The target is a bacterial protein containing a TfoX N-terminal domain, and the sequence used here may be just one domain of it. The binder is a nanobody, a single antibody domain with three binding loops, CDR1, CDR2 and CDR3.

Target sequence: MPRKPAGKSTLKSNRTSVRKSAPAPDRKSDGFTEFVLDQLAEVRGVTCRAMFGGYGLYQNATFFGIIHRGRLYFKTDERTRTAYVARGMKPFRPNSKQTLKSYYEVPVEVIEDAEQLVTWATQASA

Starting nanobody: EVQLVESGGGLVQPGGSLRLSCAASGFISSLEVMGWFRQAPGQEREFVALIRLSSGSTDYSDSAKGRFTISRDNAKNTVYLQMNSLKPEDTGVYFCAATKDDTYFTSKDLFDYWGQGTQVTVSS

Structure prediction before any mutation:
Amino acid sequence: MPRKPAGKSTLKSNRTSVRKSAPAPDRKSDGFTEFVLDQLAEVRGVTCRAMFGGYGLYQNATFFGIIHRGRLYFKTDERTRTAYVARGMKPFRPNSKQTLKSYYEVPVEVIEDAEQLVTWATQASA
Amino acid sequence: EVQLVESGGGLVQPGGSLRLSCAASGFISSLEVMGWFRQAPGQEREFVALIRLSSGSTDYSDSAKGRFTISRDNAKNTVYLQMNSLKPEDTGVYFCAATKDDTYFTSKDLFDYWGQGTQVTVSS
């Protein structure tokens, strides 16, 4: 008998401890976050930190974006917001009661085009 | 732009009370949330309380609940923090903060405007 059951069915305690705690980020996959960071690789100083059940994006010390539930949002001002609105993008609503009207969803076609994404991220962090 | 000026800090004994004020001026019509953060030496600013300017609804940190009350005076564009039952661990610089976003409240990064801070010292 293996005095140490190889699977460590005890790893099943991992499954128990991986319960869906509400404080954890809503999105379980890091794939979207990794893709976004990879698309932004040429922007120097980009980092992310866990927040709001997702991630906050920083360029050096400047907070400029949010990743939440598989969507990307960038900070906008009156000048930059027009491009988001023209593409039908909406402000970030983390729940039914709150709206961060300065942060707009980044369109998928921009996310998938690294040159566009870098341009939009640079505007958001400016 | 928006300017925030705090007042009302000072030295108080444990168990005492202080009322902080934050007057907002400038382009304040776009503000959605005002609140208070505090910073002890060597620590990051931490959330204390906020009030949503349109609805009047409030949120508090765990350490503030039951002891602190945030309120506003609509006519004066001023937000207050009534702090009761003060403890030495409440010592720090208290900052007024504001944002145009109806935010989740606890992240200092979502607040765009900050005052200079007012010192609160709770010491026996």

The site on the target combines strand residues (M51, Y58, F63, K75 and Y103) with loop residues (F52, F92, P94 and the stretch from K97 to S102). Numbering runs sequentially along each chain, not by an antibody scheme.

Nothing here is measured in a lab: the structures and the verdicts on them all come from computer prediction. Each design adds mutations to the running best, which at first is the starting nanobody. Mutations always refer to the binder.

## Design 1: E32D and R52L

Binder E32, in CDR1, lies against target K101 and forms a salt bridge with it, while binder R52, in CDR2, only grazes target Q98. What happens when E32D shortens the acid and R52L removes the positive charge?

Result: The design ranks far lower, and the nanobody has no reliable placement on the target. Aspartate may be too short to reach the lysine, but the loss of arginine could also matter.

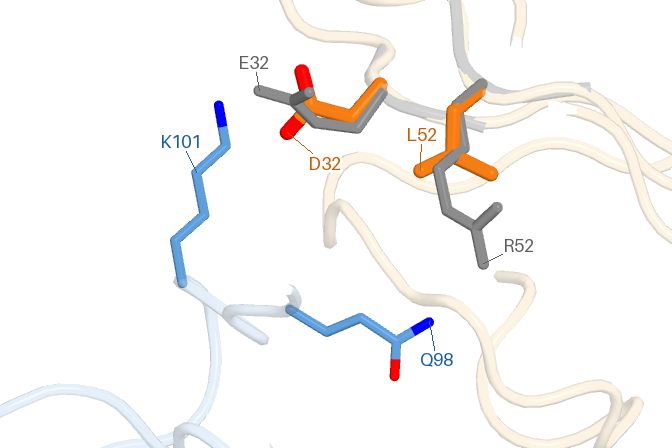
E32D and R52L overlaid on the earlier pose, with old side chains in gray, new ones in orange and target Q98 and K101 in blue. Throughout, dashed lines are the polar contacts of just the one model drawn; a bond that most other predictions lack is treated as absent in the text.

## Design 2: D102M, Y104R and S107Y

In CDR3, D102 touches target Q98 and makes a backbone-to-backbone hydrogen bond with target T99. Binder Y104 rests on target F52, P94 and Q98, and binder S107 brushes target M51. How do D102M, Y104R and S107Y fare?

Result: The predicted effect is strongly negative, leaving the binding arrangement uncertain. Arginine may be a poor partner for the nonpolar phenylalanine and proline, though its effect is not isolated.

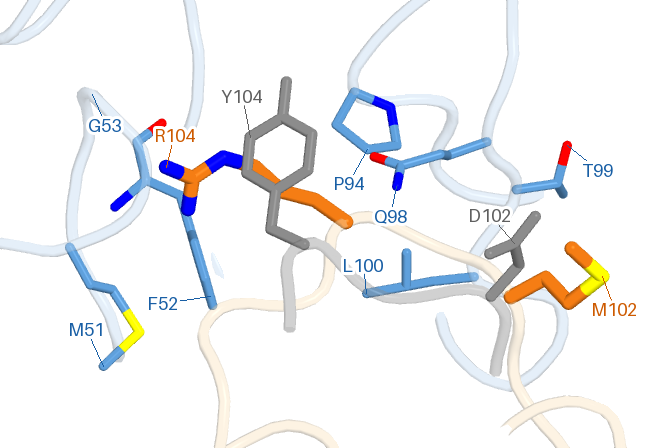
Y104R and D102M on the earlier pose, near target F52, P94, Q98 and T99.

## Design 3: D102S and D109F

Binder D109, also in CDR3, hydrogen-bonds to target Y58 and sits against that ring and target F63. What comes of making it aromatic with D109F, while D102S shrinks the residue beside target Q98 and T99?

Result: This nanobody is predicted to bind much worse, and no trustworthy complex emerges. Phenylalanine looks like a match for aromatic neighbours, but it cannot accept the tyrosine's hydrogen bond, which may be part of the cost.

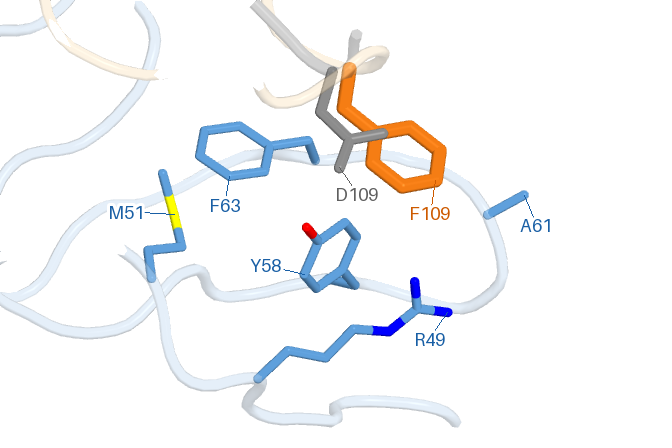
D109F with target R49, M51, Y58 and F63.

## Design 4: D101I and D109Y

Binder D101 nestles against target L100 and S102, hydrogen-bonding to the S102 side chain and to the backbone of target K101 and S102. What does D101I do, paired with D109Y at the contact with target Y58 and F63?

Result: The modelled interface deteriorates sharply, and its contacts can no longer be read with confidence. Aspartate is well suited to accepting hydrogen bonds from a loop's backbone, so a purely hydrocarbon side chain at binder position 101 plausibly removes an anchor.

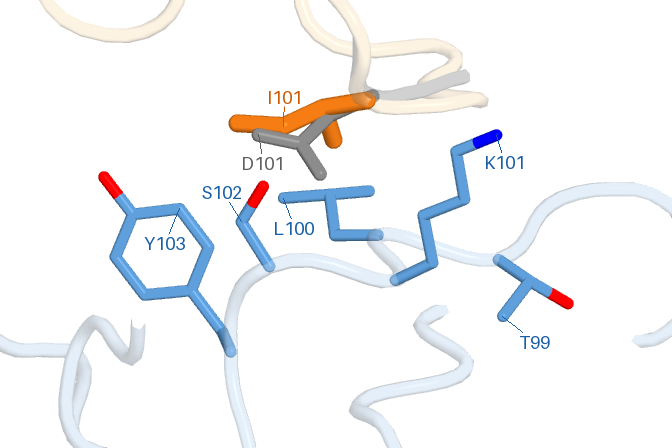
D101I superimposed on the earlier pose, beside target L100, K101 and S102.

## Design 5: D102G, Y104L and S107R

D102G removes the side chain next to target Q98, Y104L replaces the ring lying on target F52 and P94, and S107R enlarges a residue that skims target M51. Where does this combination rank?

Result: It ranks far below the running best, with no dependable pose. Glycine can still make backbone hydrogen bonds, but it may loosen CDR3, and either other mutation could add to the loss.

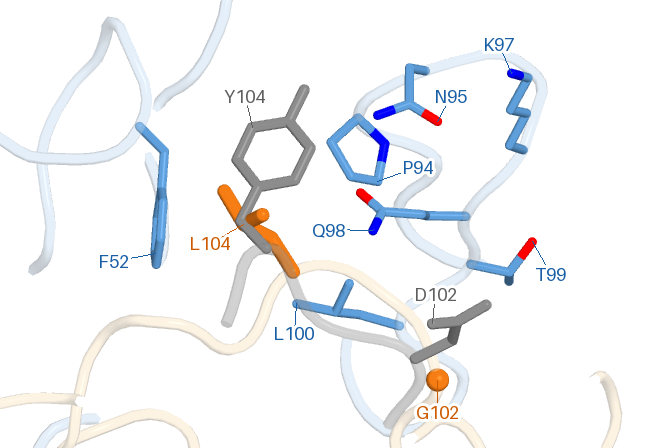
Y104L and D102G on the earlier pose, with target F52, P94, Q98 and T99.

## Design 6: D109G and L110V

Binder L110 sits among target F63, L100 and Y103, while its neighbour D109 bonds to target Y58. What if D109G and L110V make both smaller?

Result: The pair is expected to reduce affinity greatly, and the nanobody's position becomes unclear. Glycine gives up the side-chain hydrogen bond, and valine probably reaches less far into the hydrophobic patch than leucine.

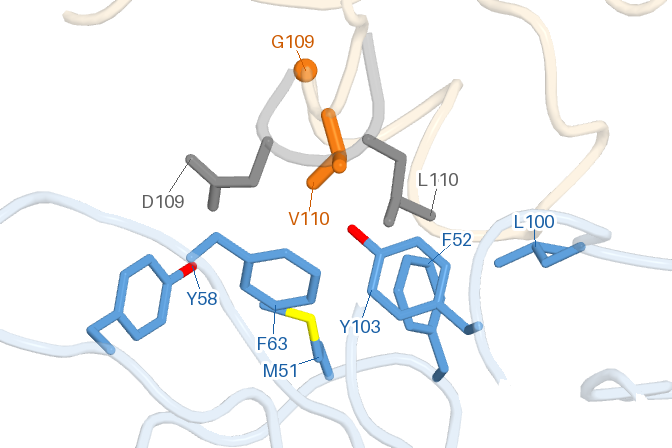
L110V and D109G laid over the earlier pose, facing target Y58, F63, L100 and Y103.

## Design 7: D102M, Y104N and D109I

Binder D102 and Y104 both touch target Q98, with the tyrosine also covering target F52 and P94, and binder D109 meets target Y58 and F63. How does the interface respond to D102M, Y104N and D109I?

Result: It deteriorates badly in the model, which offers no convincing arrangement. Isoleucine cannot keep the hydrogen bond to target Y58, one possible cause among several.

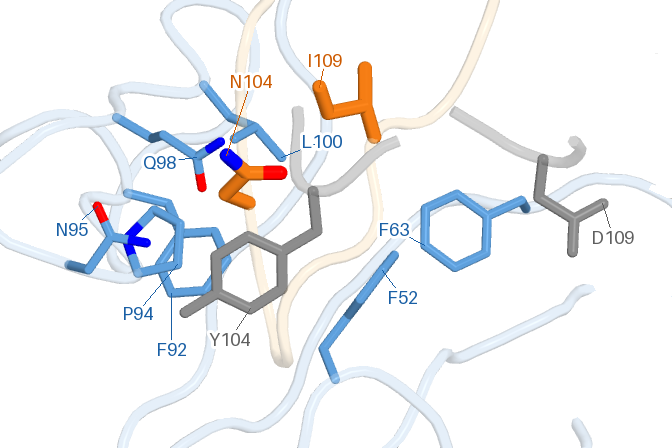
Y104N and D109I on the earlier pose, near target F52, F63, P94 and Q98.

## Design 8: E32K, T103F and Y104R

E32K reverses the charge paired with target K101. T103F enlarges a residue in faint contact with target Q98 and L100, and Y104R replaces the tyrosine on target F52 and P94. What is the combined effect?

Result: The predicted effect is heavily negative, and the complex is too uncertain to inspect. Repulsion between the new lysine and target K101 is a reasonable guess, although the CDR3 mutations may matter as much.

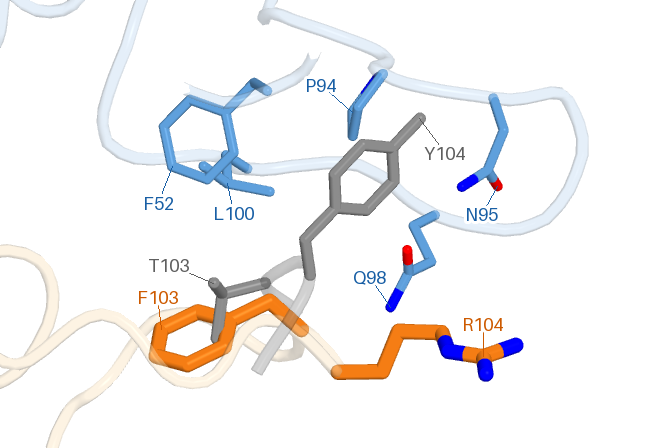
Y104R and T103F with target F52, P94, Q98 and L100.

## Design 9: D101N, D102H and D109F

Binder D101 and D102 hold the target loop from Q98 to S102, and binder D109 bonds to target Y58. What follows when D101N, D102H and D109F replace all these acids?

Result: Predicted binding is much worse, with no reliable contacts to examine. Asparagine keeps aspartate's shape but accepts hydrogen bonds less strongly. Because D109F also appears in design 3, this does not show that the charge at binder position 101 is essential.

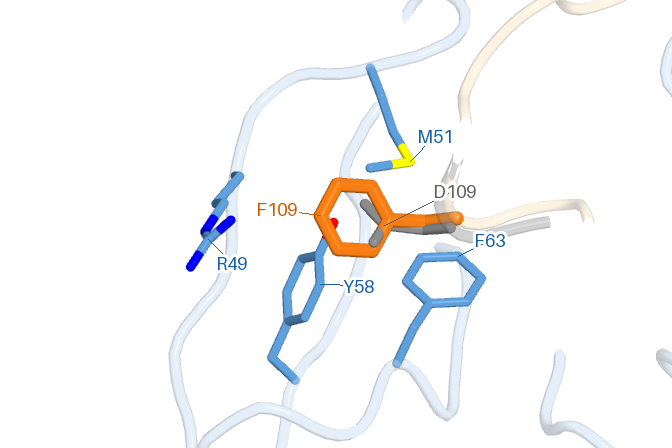
D109F overlaid on the earlier pose, among target R49, M51, Y58 and F63.

## Design 10: D101Y and D112W

Binder D112, near the end of CDR3, forms a salt bridge with target K75, and binder D101 bonds to target K101 and S102. How do the large aromatic residues of D101Y and D112W compare?

Result: They rank far lower, and the prediction settles on no clear placement. Tryptophan cannot form the salt bridge, and tyrosine is probably too bulky to reproduce aspartate's hydrogen bonds.

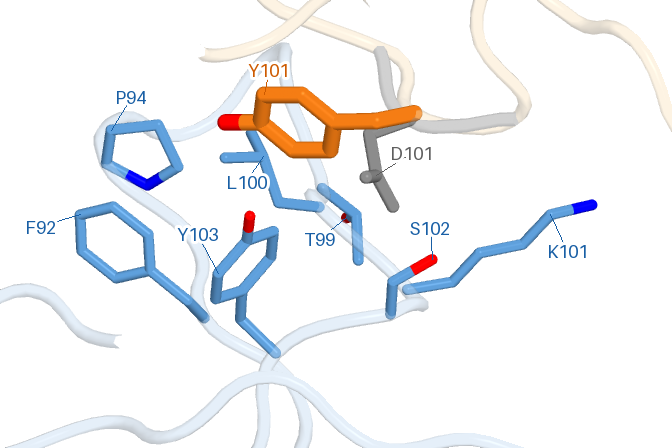
D101Y on the earlier pose, beside target L100, K101, S102 and Y103.

## Design 11: S55G and Y104T

Binder S55, in CDR2, has no consistent contact with the target, whereas binder Y104 lies across target F52, P94 and Q98. What happens when S55G and Y104T trim both?

Result: The modelled interface improves greatly, and both mutations are carried forward in a new running best.

Binder T104 trades the tyrosine's packing for a hydrogen bond to target Q98. Binder T103 now also bonds to that glutamine, and binder R52 bonds to the backbone of target K97. Binder E32 loses its packing against target K101 but keeps the salt bridge.

A compact hydroxyl-bearing residue may let CDR3 settle against this polar loop. Arginine, leucine and asparagine at binder position 104 lack that hydroxyl, but they came with other mutations, so the comparison is loose. S55G could also contribute by letting CDR2 adjust.

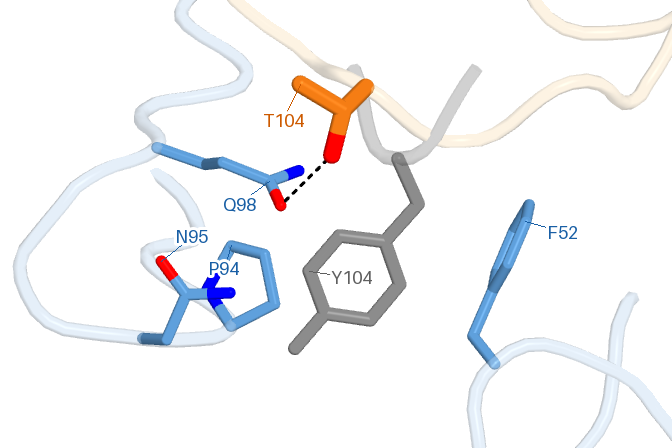
Y104T with target F52, P94, N95 and Q98.

## Design 12: D101Q and D102K

In the running best, binder D101 keeps its hydrogen bonds and also touches target Y103, while binder D102 still pairs with the backbone of target T99. What do the longer side chains of D101Q and D102K bring?

Result: A large drop in affinity is expected, and the pose becomes unreliable. Glutamine may be too long for aspartate's hydrogen-bond geometry, and lysine adds positive charge near a target loop that already carries K97 and K101.

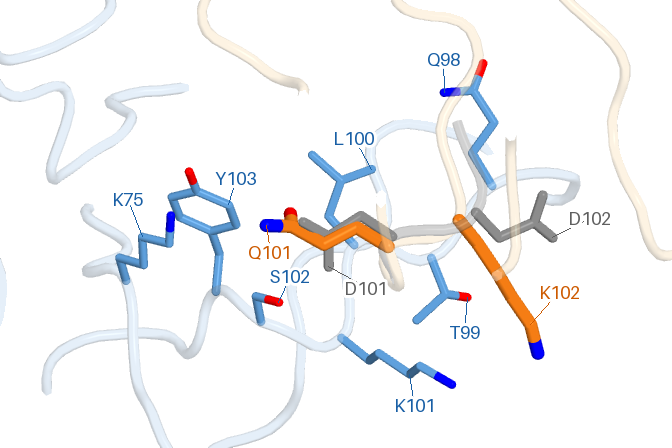
D101Q and D102K on the earlier pose, along target Q98 to Y103.

## Design 13: T103F and S107V

Binder T103 hydrogen-bonds to target Q98 and leans on target L100, and binder S107 now rests against target F52. How does the more hydrophobic pairing of T103F and S107V rank?

Result: It ranks much lower. Binder F103 still touches target L100 and binder V107 still touches target F52, but the threonine's hydrogen bond is gone. So are the bond from binder R52 to target K97 and the contact of binder D101 with target Y103. Hydrophobic contact apparently does not make up for the lost polar links.

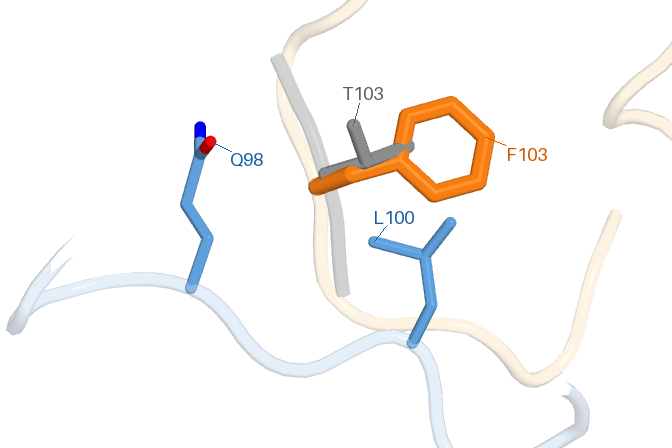
T103F beside target Q98 and L100.

## Design 14: I28T, E32Y and T103S

I28T changes a CDR1 residue with no lasting target contact, and E32Y replaces the acid paired with target K101. T103S keeps the hydroxyl but drops a methyl group beside target Q98 and L100. Which way does the prediction move?

Result: The predicted effect is strongly negative. None of the new residues holds a steady contact, and binder D101 leaves target Y103, although binder T104 gains packing against target Q98. Threonine's methyl group may both touch the leucine and orient the hydroxyl, but the lost salt bridge could equally explain the drop.

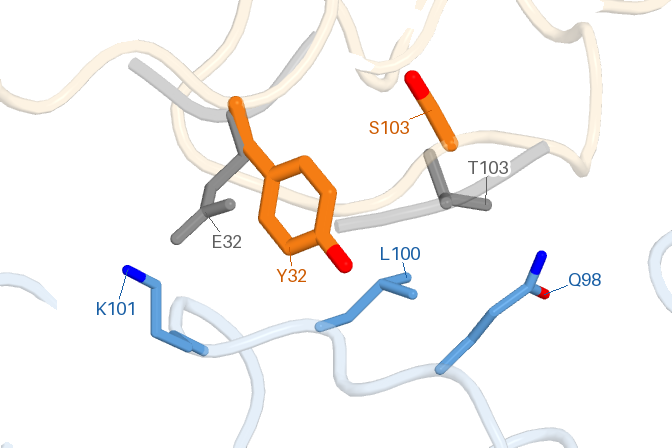
T103S and E32Y with target Q98, L100 and K101.

## Design 15: D101G, D109P and L110E

Binder L110 is surrounded by target F52, F63, L100 and Y103. Binder D101 bonds to target K101 and S102, and binder D109 to target Y58. What comes of D101G, D109P and L110E?

Result: The design is predicted to bind far worse and has no well-defined pose. Placing a charge in a hydrophobic patch is probably costly, and neither glycine nor proline can replace an aspartate's side-chain hydrogen bonds.

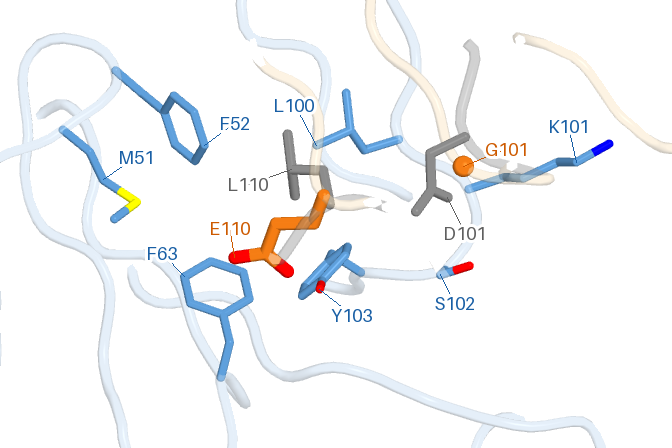
D101G and L110E on the earlier pose, near target F52, F63, L100, S102 and Y103.

## Design 16: I28T, V33T and S107H

Neither I28 nor V33 in CDR1 makes regular contact with the target, while binder S107 touches target F52. How do I28T, V33T and S107H fare together?

Result: The design ranks higher and becomes the running best, keeping all three mutations.

Binder H107 lies against both M51 and F52 of the target, while binder D101 loses its contact with target Y103. The histidine ring plausibly covers more of this nonpolar surface than serine can. The new threonines make no steady target contact, but an indirect contribution cannot be excluded.

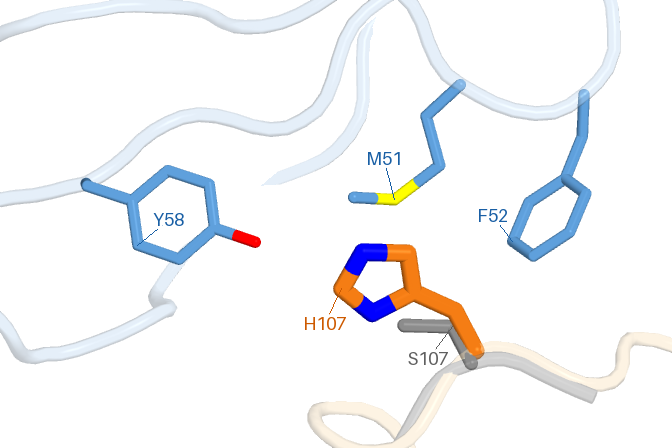
S107H with target M51, F52 and Y58.

## Design 17: T103K and H107W

T103K replaces the threonine that meets target Q98 and L100, and H107W enlarges the ring on target M51 and F52. What does the extra size do?

Result: The modelled interface deteriorates severely, leaving no credible placement, so the running best stands. Tryptophan may be too large here, or lysine may fail to stand in for threonine's short-range contacts.

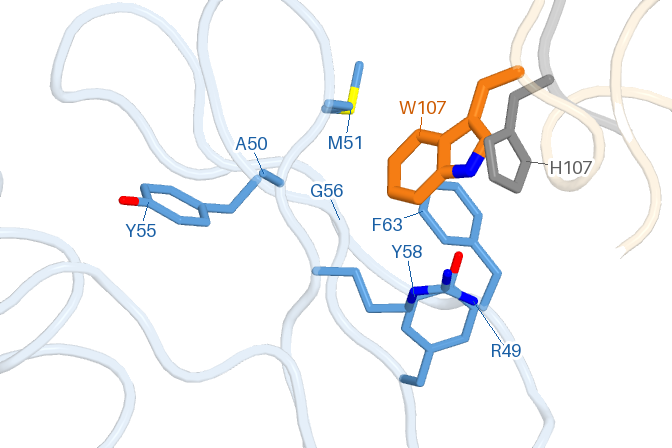
H107W among target M51, Y55, Y58 and F63.

## What this target wants from a binder

The best overall is design 16, which carries I28T, V33T, S55G, Y104T and S107H. It ranks far above the starting nanobody, and its interface is predicted with confidence, though real binding remains untested.

Final nanobody: EVQLVESGGGLVQPGGSLRLSCAASGFTSSLETMGWFRQAPGQEREFVALIRLSGGSTDYSDSAKGRFTISRDNAKNTVYLQMNSLKPEDTGVYFCAATKDDTTFTHKDLFDYWGQGTQVTVSS

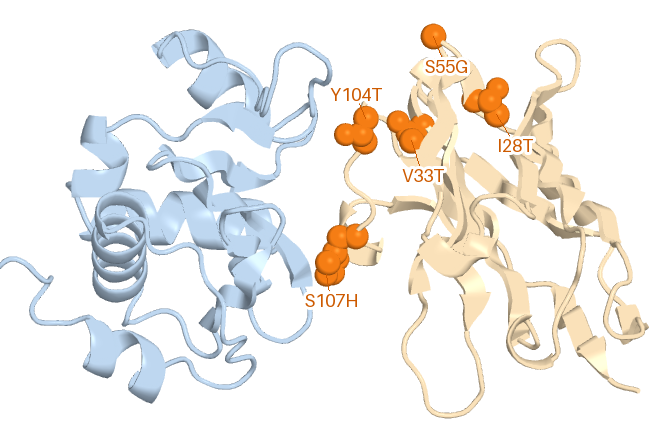
The whole final complex, with the target in pale blue, the binder in pale orange and side chains that differ from the start as orange spheres.

The predictions favor an interface carried by CDR3, with short polar side chains along the target's K97 to S102 loop. That means aspartate at binder position 101 for target K101 and S102, and threonines at binder positions 103 and 104 for target Q98. Binder D102 and R52 add hydrogen bonds to the loop's backbone.

On the nonpolar part of the site, they favor binder L110 among target F52, F63, L100 and Y103, and a modest ring, binder H107, on target M51 and F52. Binder F105, never mutated, covers target F52 and P94. Acids complete the fit: binder D109 bonds to target Y58, while binder E32 and D112 pair with target K101 and K75, respectively.

Every design changes several residues, so these preferences are inferences about individual positions. With that limit, the predictions argue against replacing the interface acids, shrinking or charging binder L110, exchanging binder T103, or putting very large side chains at binder position 107.